# Substitutions in a minibinder against a putative tRNA amidotransferase domain protein

The target was a putative tRNA amidotransferase domain protein, or possibly one domain of it. Its largely helical site combined nonpolar patches with charged side chains, and a 66-residue binder met it with two helices and their connecting loop.

Target sequence: MSLIEKLNNDALAARKAAMRKEAGGEHAVLLATVAADAAMIAKNDRQTPGRDVTDEDVVATLKKHIGGIDTTLAELTKRGRSEEEQSRFIVERRRLEAYLPQTLSGGDLTDAIHATAAKLGVDLHVKSTKAIVADLQEQFPGQIDSSEVARYLKNV

Starting binder: SEEEEEEEERRKEKRALLRWLAYRFPSMKEYALKNPEVPDPAELEKLKVLLDLIEEMMEEEEEEKQ

Co-folded model of the target and the binder:
Amino acid sequence: MSLIEKLNNDALAARKAAMRKEAGGEHAVLLATVAADAAMIAKNDRQTPGRDVTDEDVVATLKKHIGGIDTTLAELTKRGRSEEEQSRFIVERRRLEAYLPQTLSGGDLTDAIHATAAKLGVDLHVKSTKAIVADLQEQFPGQIDSSEVARYLKNV
Amino acid sequence: SEEEEEEEERRKEKRALLRWLAYRFPSMKEYALKNPEVPDPAELEKLKVLLDLIEEMMEEEEEEKQ
Repeated sequence: MSLIEKLNNDALAARKAAMRKEAGGEHAVLLATVAADAAMIAKNDRQTPGRDVTDEDVVATLKKHIGGIDTTLAELTKRGRSEEEQSRFIVERRRLEAYLPQTLSGGDLTDAIHATAAKLGVDLHVKSTKAIVADLQEQFPGQIDSSEVARYLKNV
Repeated sequence: SEEEEEEEERRKEKRALLRWLAYRFPSMKEYALKNPEVPDPAELEKLKVLLDLIEEMMEEEEEEKQ
């Protein structure tokens, strides 16, 4: 399931919850806005106008909104605004943050390391760390903790 | 001067925040107009905080022009 599909499904669920006066309805506008903004990036793309929304579009939009929330919170803090006034933005930030890709870990990471070493024809050895990390970062953008890869290879 | 650079950076930061907030408000308004059945008191509370912030920032900018 793509990020835009998940986002649209969650936005619809939040809208239904709002109509029923149930928990979760308070995020309906937030999620719908992010989805619409991501779609507008794809619609207005300079090279391929009207292309389909990608996960990269959604991630960029999420980061833009999170950045705006962070700047707003910093300004509210500078102006002495209460924790209650800031809490709604903190909750929204956490809601958006949950959509961002998480780093590969555990068995998923070690499986990817082994497969990548085999693909590149390099030994599972700390000497191969740079080559393995570079290829993993191409396969899983933003999801590779290079220190964890190095730690695993040092201990094999 | 270092003071003039710091003051100009603060002005740029305020303008950037105002542009972000102006972008955020129309998107929320457009969604609400398309979905008038969605009651959201929490959104109203958030909007009140944002409007107060915008008013304060605009008052500061007007005072700086004088």

All structures and outcomes were computed, and none was tested by experiment. Each mutant was made from and compared with the parent, the best design up to that point.

## Glu9 to Ile

The Glu9 to Ile mutant gained predicted affinity and became the parent. Neither side chain at this first-helix position steadily touched the target. Elsewhere, binder Met57 gained packing against target Glu75, but the contacts offered no clear explanation.

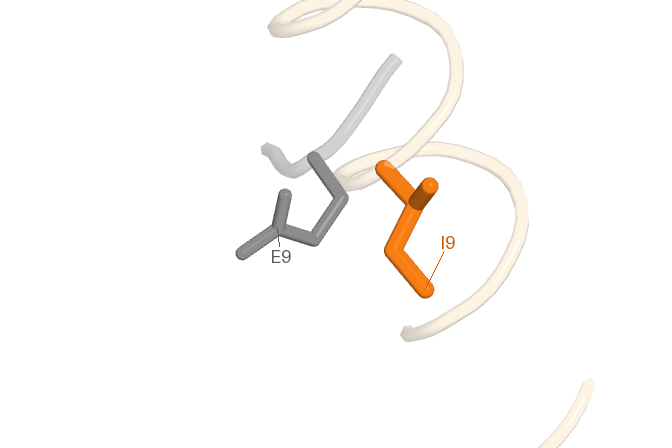
Glu9 to Ile, with no target residue near enough to draw; close-ups show old side chains in gray, new ones in orange and target residues in blue. Throughout, dashed lines are the polar contacts of just the one model drawn; the text goes by what most predictions agree on, which may be fewer bonds.

## Tyr31 to Val

Predicted affinity decreased following Tyr31 to Val. The tyrosine, late in the first helix, had rested against target Val29 and Ala32. Valine made no steady contact, probably because it was too short to reach that surface.

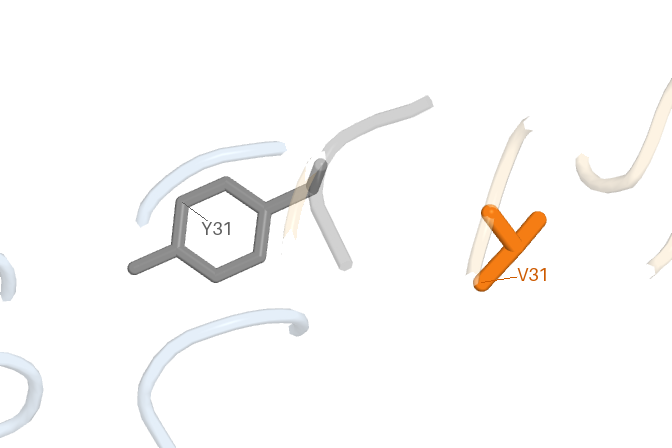
Tyr31 to Val, with the parent overlaid on the new pose and no target residue near enough to draw.

## Arg10 to Glu and Asn35 to Asp

Arg10 to Glu with Asn35 to Asp was predicted to make a far poorer binder, with no reliable placement. Binder Arg10 had formed a salt bridge with target Glu75, and loop residue Asn35 a hydrogen bond with target Arg15. Reversing the charge at position 10 may have introduced repulsion, though that substitution was not isolated.

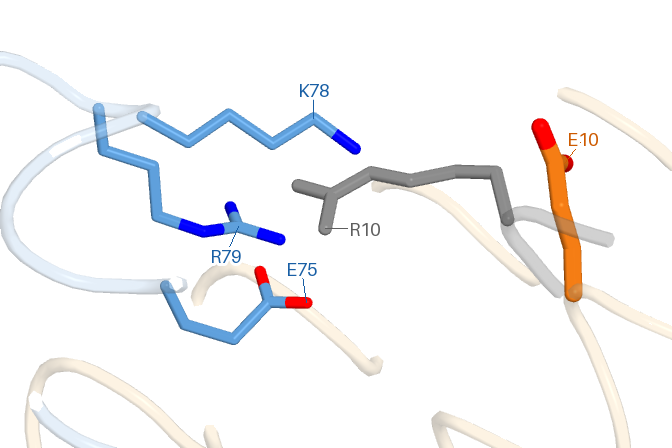
Arg10 to Glu, with target Glu75, Lys78 and Arg79.

## Arg24 to His and Met57 to Tyr

Arg24 to His with Met57 to Tyr likely disfavored complex formation strongly, and the bound arrangement was uncertain. Binder Arg24 had lain against target Thr33 and His65, and binder Met57 against target Glu75. Rings may have fitted poorly where flexible chains had been.

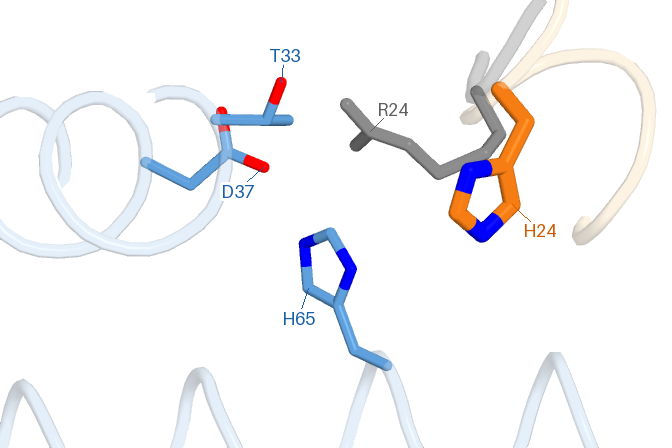
Arg24 to His, with target Thr33, Asp37 and His65.

## Val49 to Ile and Glu61 to Leu

The mutant carrying Val49 to Ile and Glu61 to Leu came out ahead in predicted affinity, and both second-helix substitutions were kept. Like valine, Ile49 met target Leu76, Glu85 and Phe89, perhaps filling this partly nonpolar patch better with its extra carbon. Position 61 made no steady contact, but leucine could have contributed indirectly.

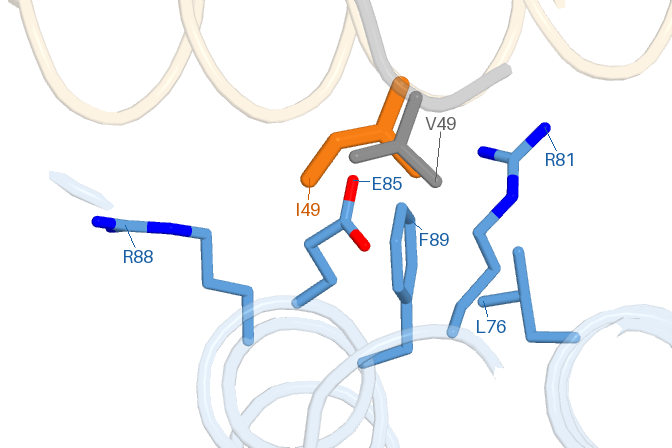
Val49 to Ile, with target Leu76, Glu85, Arg88 and Phe89.

## Leu17 to Met, Glu56 to Asp and Glu60 to Gln

The mutant with Leu17 to Met, Glu56 to Asp and Glu60 to Gln lost much of its predicted affinity and had no dependable pose. Leu17 had contacted target Thr71, Thr72 and Glu75. Both binder glutamates had paired with target Arg79, and Glu56 also with target Arg81. Shortening one acid and neutralizing the other plausibly weakened those bridges.

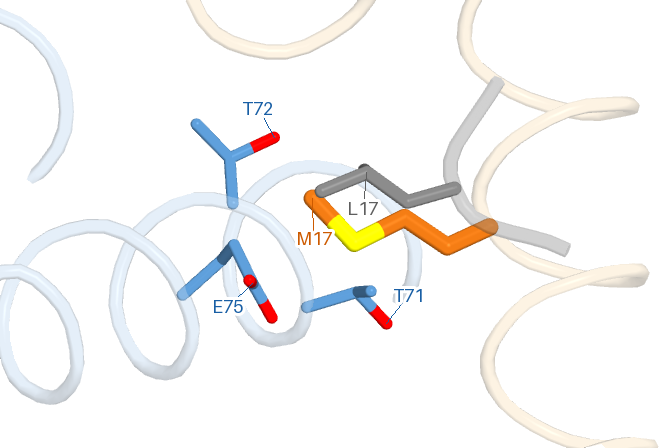
Leu17 to Met, with target Thr71, Thr72 and Glu75.

## Glu13 to Tyr, Met28 to Tyr and Glu45 to Gln

Computed affinity fell sharply following Glu13 to Tyr, Met28 to Tyr and Glu45 to Gln. Position 13 traded a salt bridge with target Lys78 for a hydrogen bond to target Glu75, which lost its bridge to binder Arg10. Tyr28 added a hydrogen bond to target Glu92, and Gln45 stayed against target Arg88. The lost charge pairs may have outweighed the new bonds.

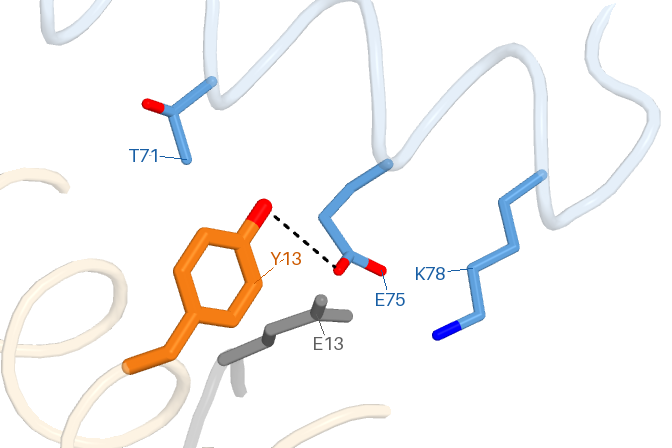
Glu13 to Tyr, with target Thr71, Glu75 and Lys78.

## Arg10 to Gln, Leu21 to Asp and Glu37 to Asp

Arg10 to Gln, Leu21 to Asp and Glu37 to Asp were predicted to leave a much poorer binder that could not be placed with confidence. Arg10 and Glu37 had formed salt bridges with target Glu75 and Arg15, respectively. Leu21 had only grazed target Thr72, but aspartate there might have destabilized the binder's first helix.

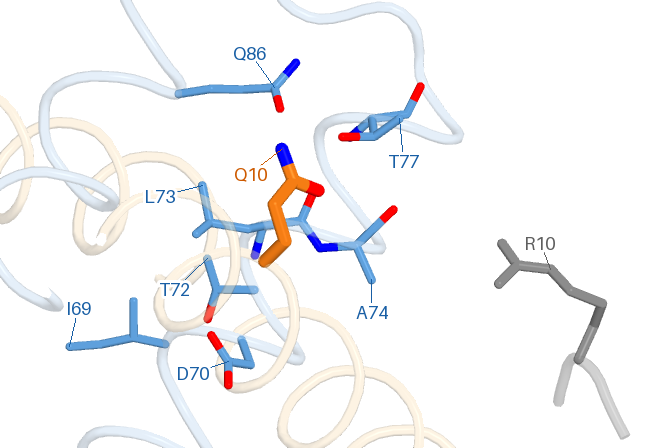
Arg10 to Gln, overlaid on the parent's pose, with target residues including Asp70, Leu73, Ala74 and Thr77.

## Ser27 to Arg, Tyr31 to Glu and Lys46 to His

Ser27 to Arg, Tyr31 to Glu and Lys46 to His likely left complex formation about the same and were not kept. Arg27 gained a salt bridge with target Asp37, and Glu31 still reached target Ala32. His46 held target Glu92 by a hydrogen bond instead of a salt bridge, while the binder loop lost polar links to target Arg15. Gains and losses may have cancelled.

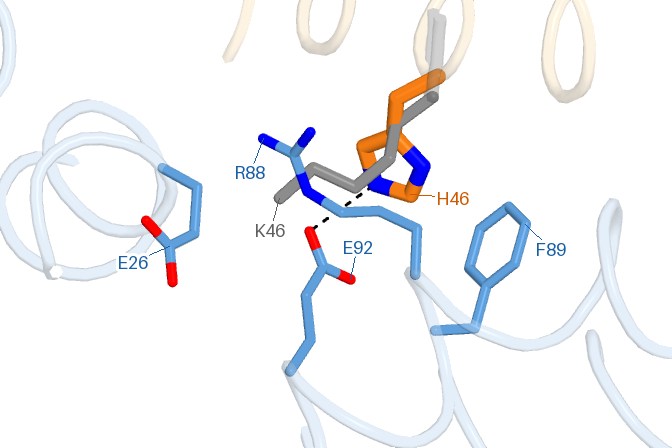
Lys46 to His, with target Glu26, Arg88, Phe89 and Glu92.

## Trp20 to Leu, Lys46 to His and Met57 to Tyr

The mutant combining Trp20 to Leu, Lys46 to His and Met57 to Tyr came out far behind in modelled affinity, with its placement unresolved. Trp20 had covered target Lys64, His65 and Gly68. Because His46 had been tolerated in the preceding combination, suspicion fell on the lost ring or on Tyr57.

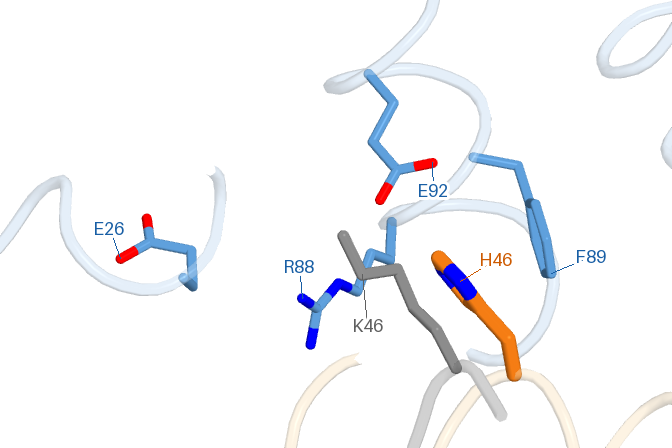
Lys46 to His, with target Glu26, Arg88, Phe89 and Glu92.

## Trp20 to Tyr, Asp40 to Thr and Ala42 to Glu

The mutant with Trp20 to Tyr, Asp40 to Thr and Ala42 to Glu gained predicted affinity and became the parent. Tyr20 kept a ring over target Gly68 and added a hydrogen bond to target His65. In the loop, Thr40 removed a negative charge beside target Glu26 and also reached target Ala18 and Gly25, while Glu42 settled against that same glutamate. Any of the three could have helped.

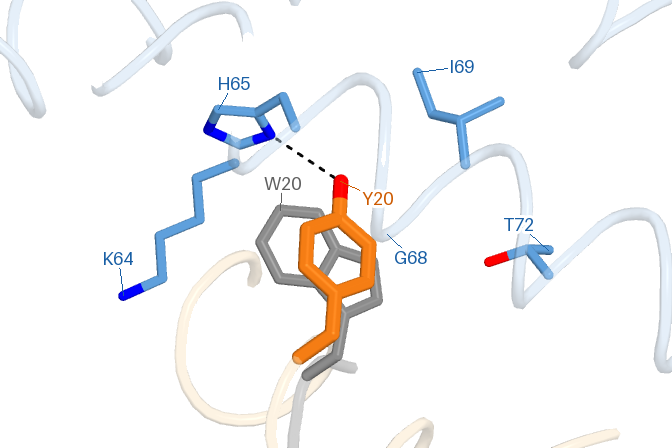
Trp20 to Tyr, with target Lys64, His65, Gly68, Ile69 and Thr72.

## Lys46 to Phe

Predicted affinity decreased following Lys46 to Phe. The ring preserved packing against target Arg88, Phe89 and Glu92 but could not replace the salt bridge to the last of these. That acid seemed to prefer a polar partner, which both lysine and histidine had supplied.

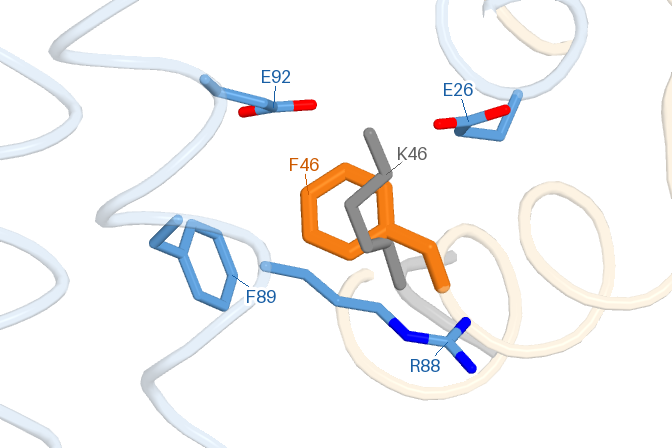
Lys46 to Phe, with target Glu26, Arg88, Phe89 and Glu92.

## Leu53 to His

Leu53 to His was predicted to make a far poorer binder, without a trustworthy pose. From the second helix, leucine had nestled against target Glu75, Leu76 and Arg79. A polar ring probably suited the target's leucine and the neighboring side-chain stems less well.

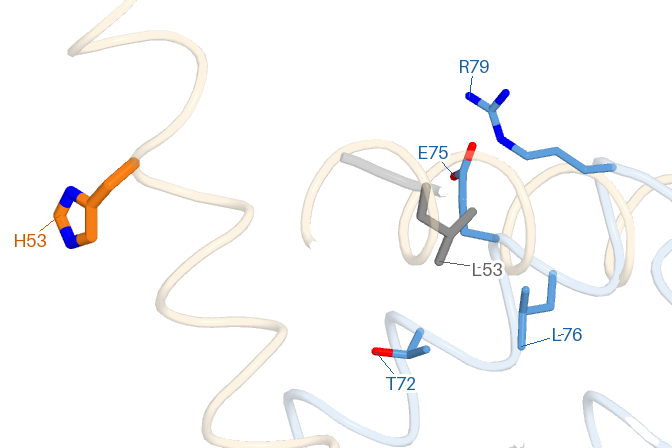
Leu53 to His, overlaid on the parent's pose, with target Thr72, Glu75, Leu76 and Arg79.

## Arg24 to Lys and Leu50 to Gln

Arg24 to Lys with Leu50 to Gln likely disfavored complex formation severely, and no convincing arrangement emerged. Arg24 had touched target His65 and bridged to target Glu92, while Leu50 had leaned on target Phe89. Lysine's shorter reach or glutamine's polarity could have been responsible.

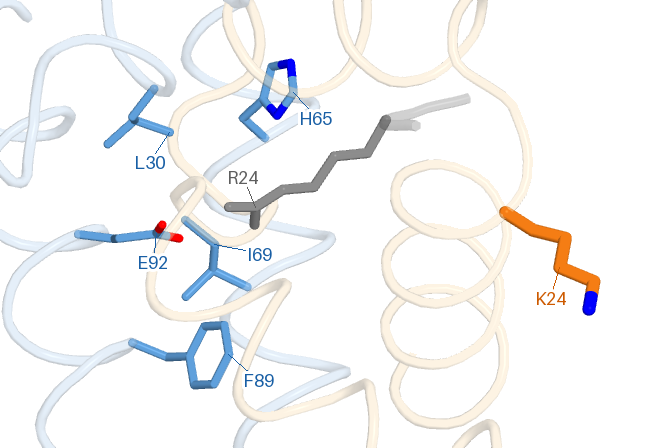
Arg24 to Lys, overlaid on the parent's pose, with target His65, Phe89 and Glu92.

## Met57 to Leu

The Met57 to Leu mutant came out ahead in computed affinity and was carried forward. Methionine had packed against target Glu75, whereas leucine only brushed target Glu75 and Arg79, so local contacts did not explain the gain. Farther away, binder Glu43 acquired a hydrogen bond to the backbone of target Leu30.

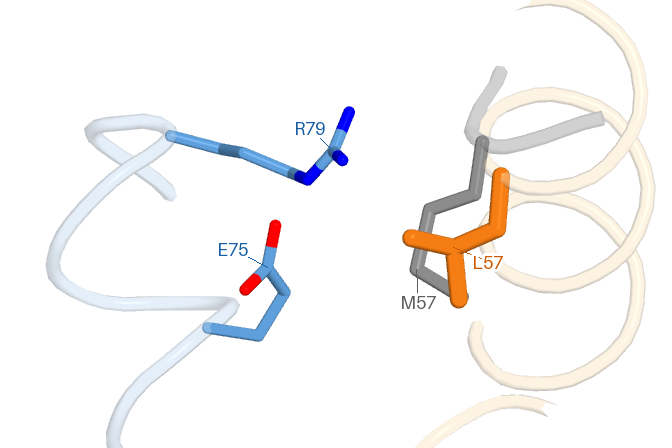
Met57 to Leu, with target Glu75 and Arg79.

## Val38 to Asp

The Val38 to Asp mutant lost predicted affinity. Valine had rested on target Arg15, but aspartate made no steady contact despite its complementary charge. Binder Pro39 and Thr40 also lost packing against target Val29 and Gly25, respectively, suggesting that the loop had shifted.

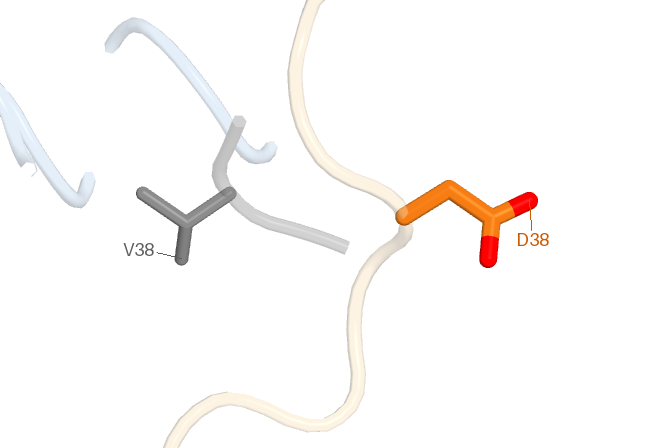
Val38 to Asp, with the parent overlaid on the new pose and no target residue near enough to draw.

## Leu17 to Ala and Tyr23 to Phe

Modelled affinity dropped steeply following Leu17 to Ala and Tyr23 to Phe. Ala17 no longer reached target Thr71 or Thr72, and Phe23 lacked the hydroxyl that had bonded to target Asp37. Binder Tyr20 also lost its hold on target His65. Either substitution may have unsettled the first helix on the target.

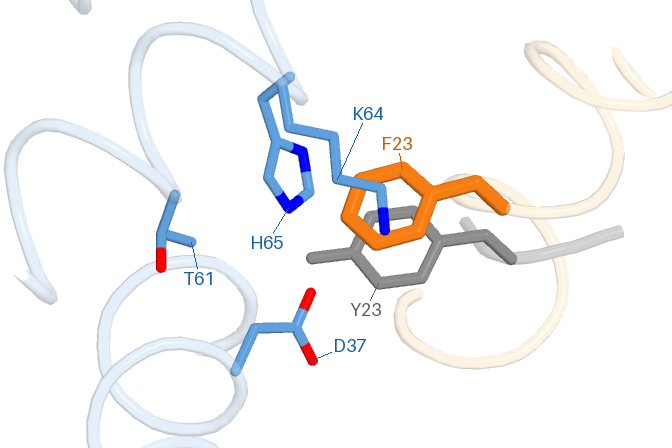
Tyr23 to Phe, with target Asp37, Thr61, Lys64 and His65.

## Glu43 to Thr

Glu43 to Thr likely left complex formation essentially unaffected and was not adopted. Early in the second helix, glutamate had hydrogen-bonded to the target backbone at Val29 and Leu30. Threonine bonded to the backbone of target Glu26 instead and still touched target Val29, apparently an even exchange.

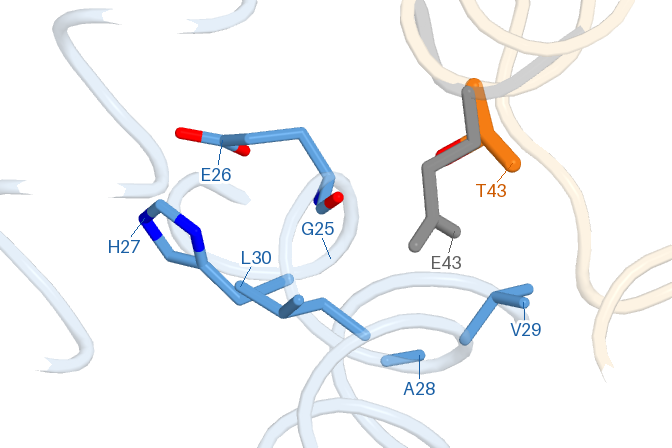
Glu43 to Thr, with target Gly25 through Leu30.

## Arg10 to Gln and Tyr20 to Gln

The mutant with Arg10 to Gln and Tyr20 to Gln came out far behind in predicted affinity. Gln10 lost the salt bridge to target Glu75, and Gln20 left target His65 and Gly68 for target Thr71. The costs of losing the charge and the ring could not be separated.

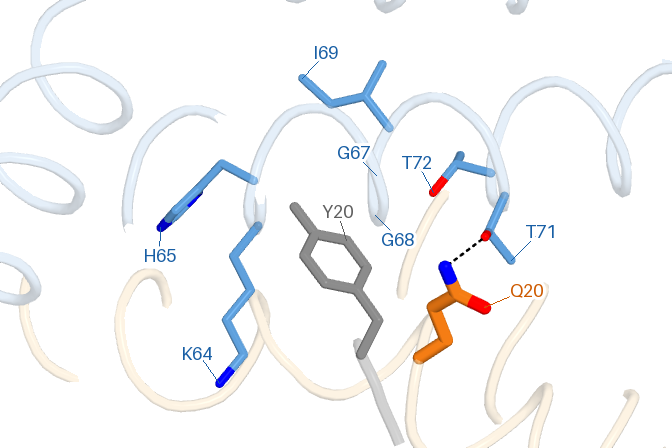
Tyr20 to Gln, with target His65, Gly68, Thr71 and Thr72.

## The resulting design and the target's preferences

The best design was the Met57 to Leu mutant, which also carried Ile9, Tyr20, Thr40, Glu42, Ile49 and Leu61. It was predicted to bind far better than the starting binder, with a confidently modelled interface.

Final binder: SEEEEEEEIRRKEKRALLRYLAYRFPSMKEYALKNPEVPTPEELEKLKILLDLIEELMEELEEEKQ

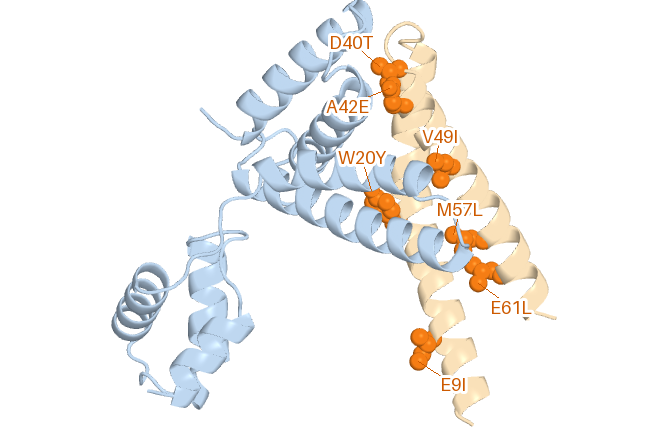
The final complex, with the target pale blue, the binder pale orange and side chains that differ from the start as orange spheres.

On the binder's first helix, the predictions favored Leu17 against target Thr71 and Thr72, tyrosines at 20 and 23 bonding to target His65 and Asp37, and enough length at 31 to reach target Ala32. On the second, they favored aliphatic side chains at 49, 50 and 53 around target Leu76, Arg79 and Phe89, a polar partner at 46 for target Glu92, and leucine at 57.

Around this packing, the favored designs paired binder Arg10 and Arg24 with target Glu75 and Glu92, and binder glutamates 13, 37, 56 and 60 with target Lys78, Arg15, Arg79 and Arg81. Much of this picture came from combined substitutions. The clearest things to avoid, each predicted to weaken binding on its own, were valine at 31, aspartate at 38, phenylalanine at 46 and especially histidine at 53.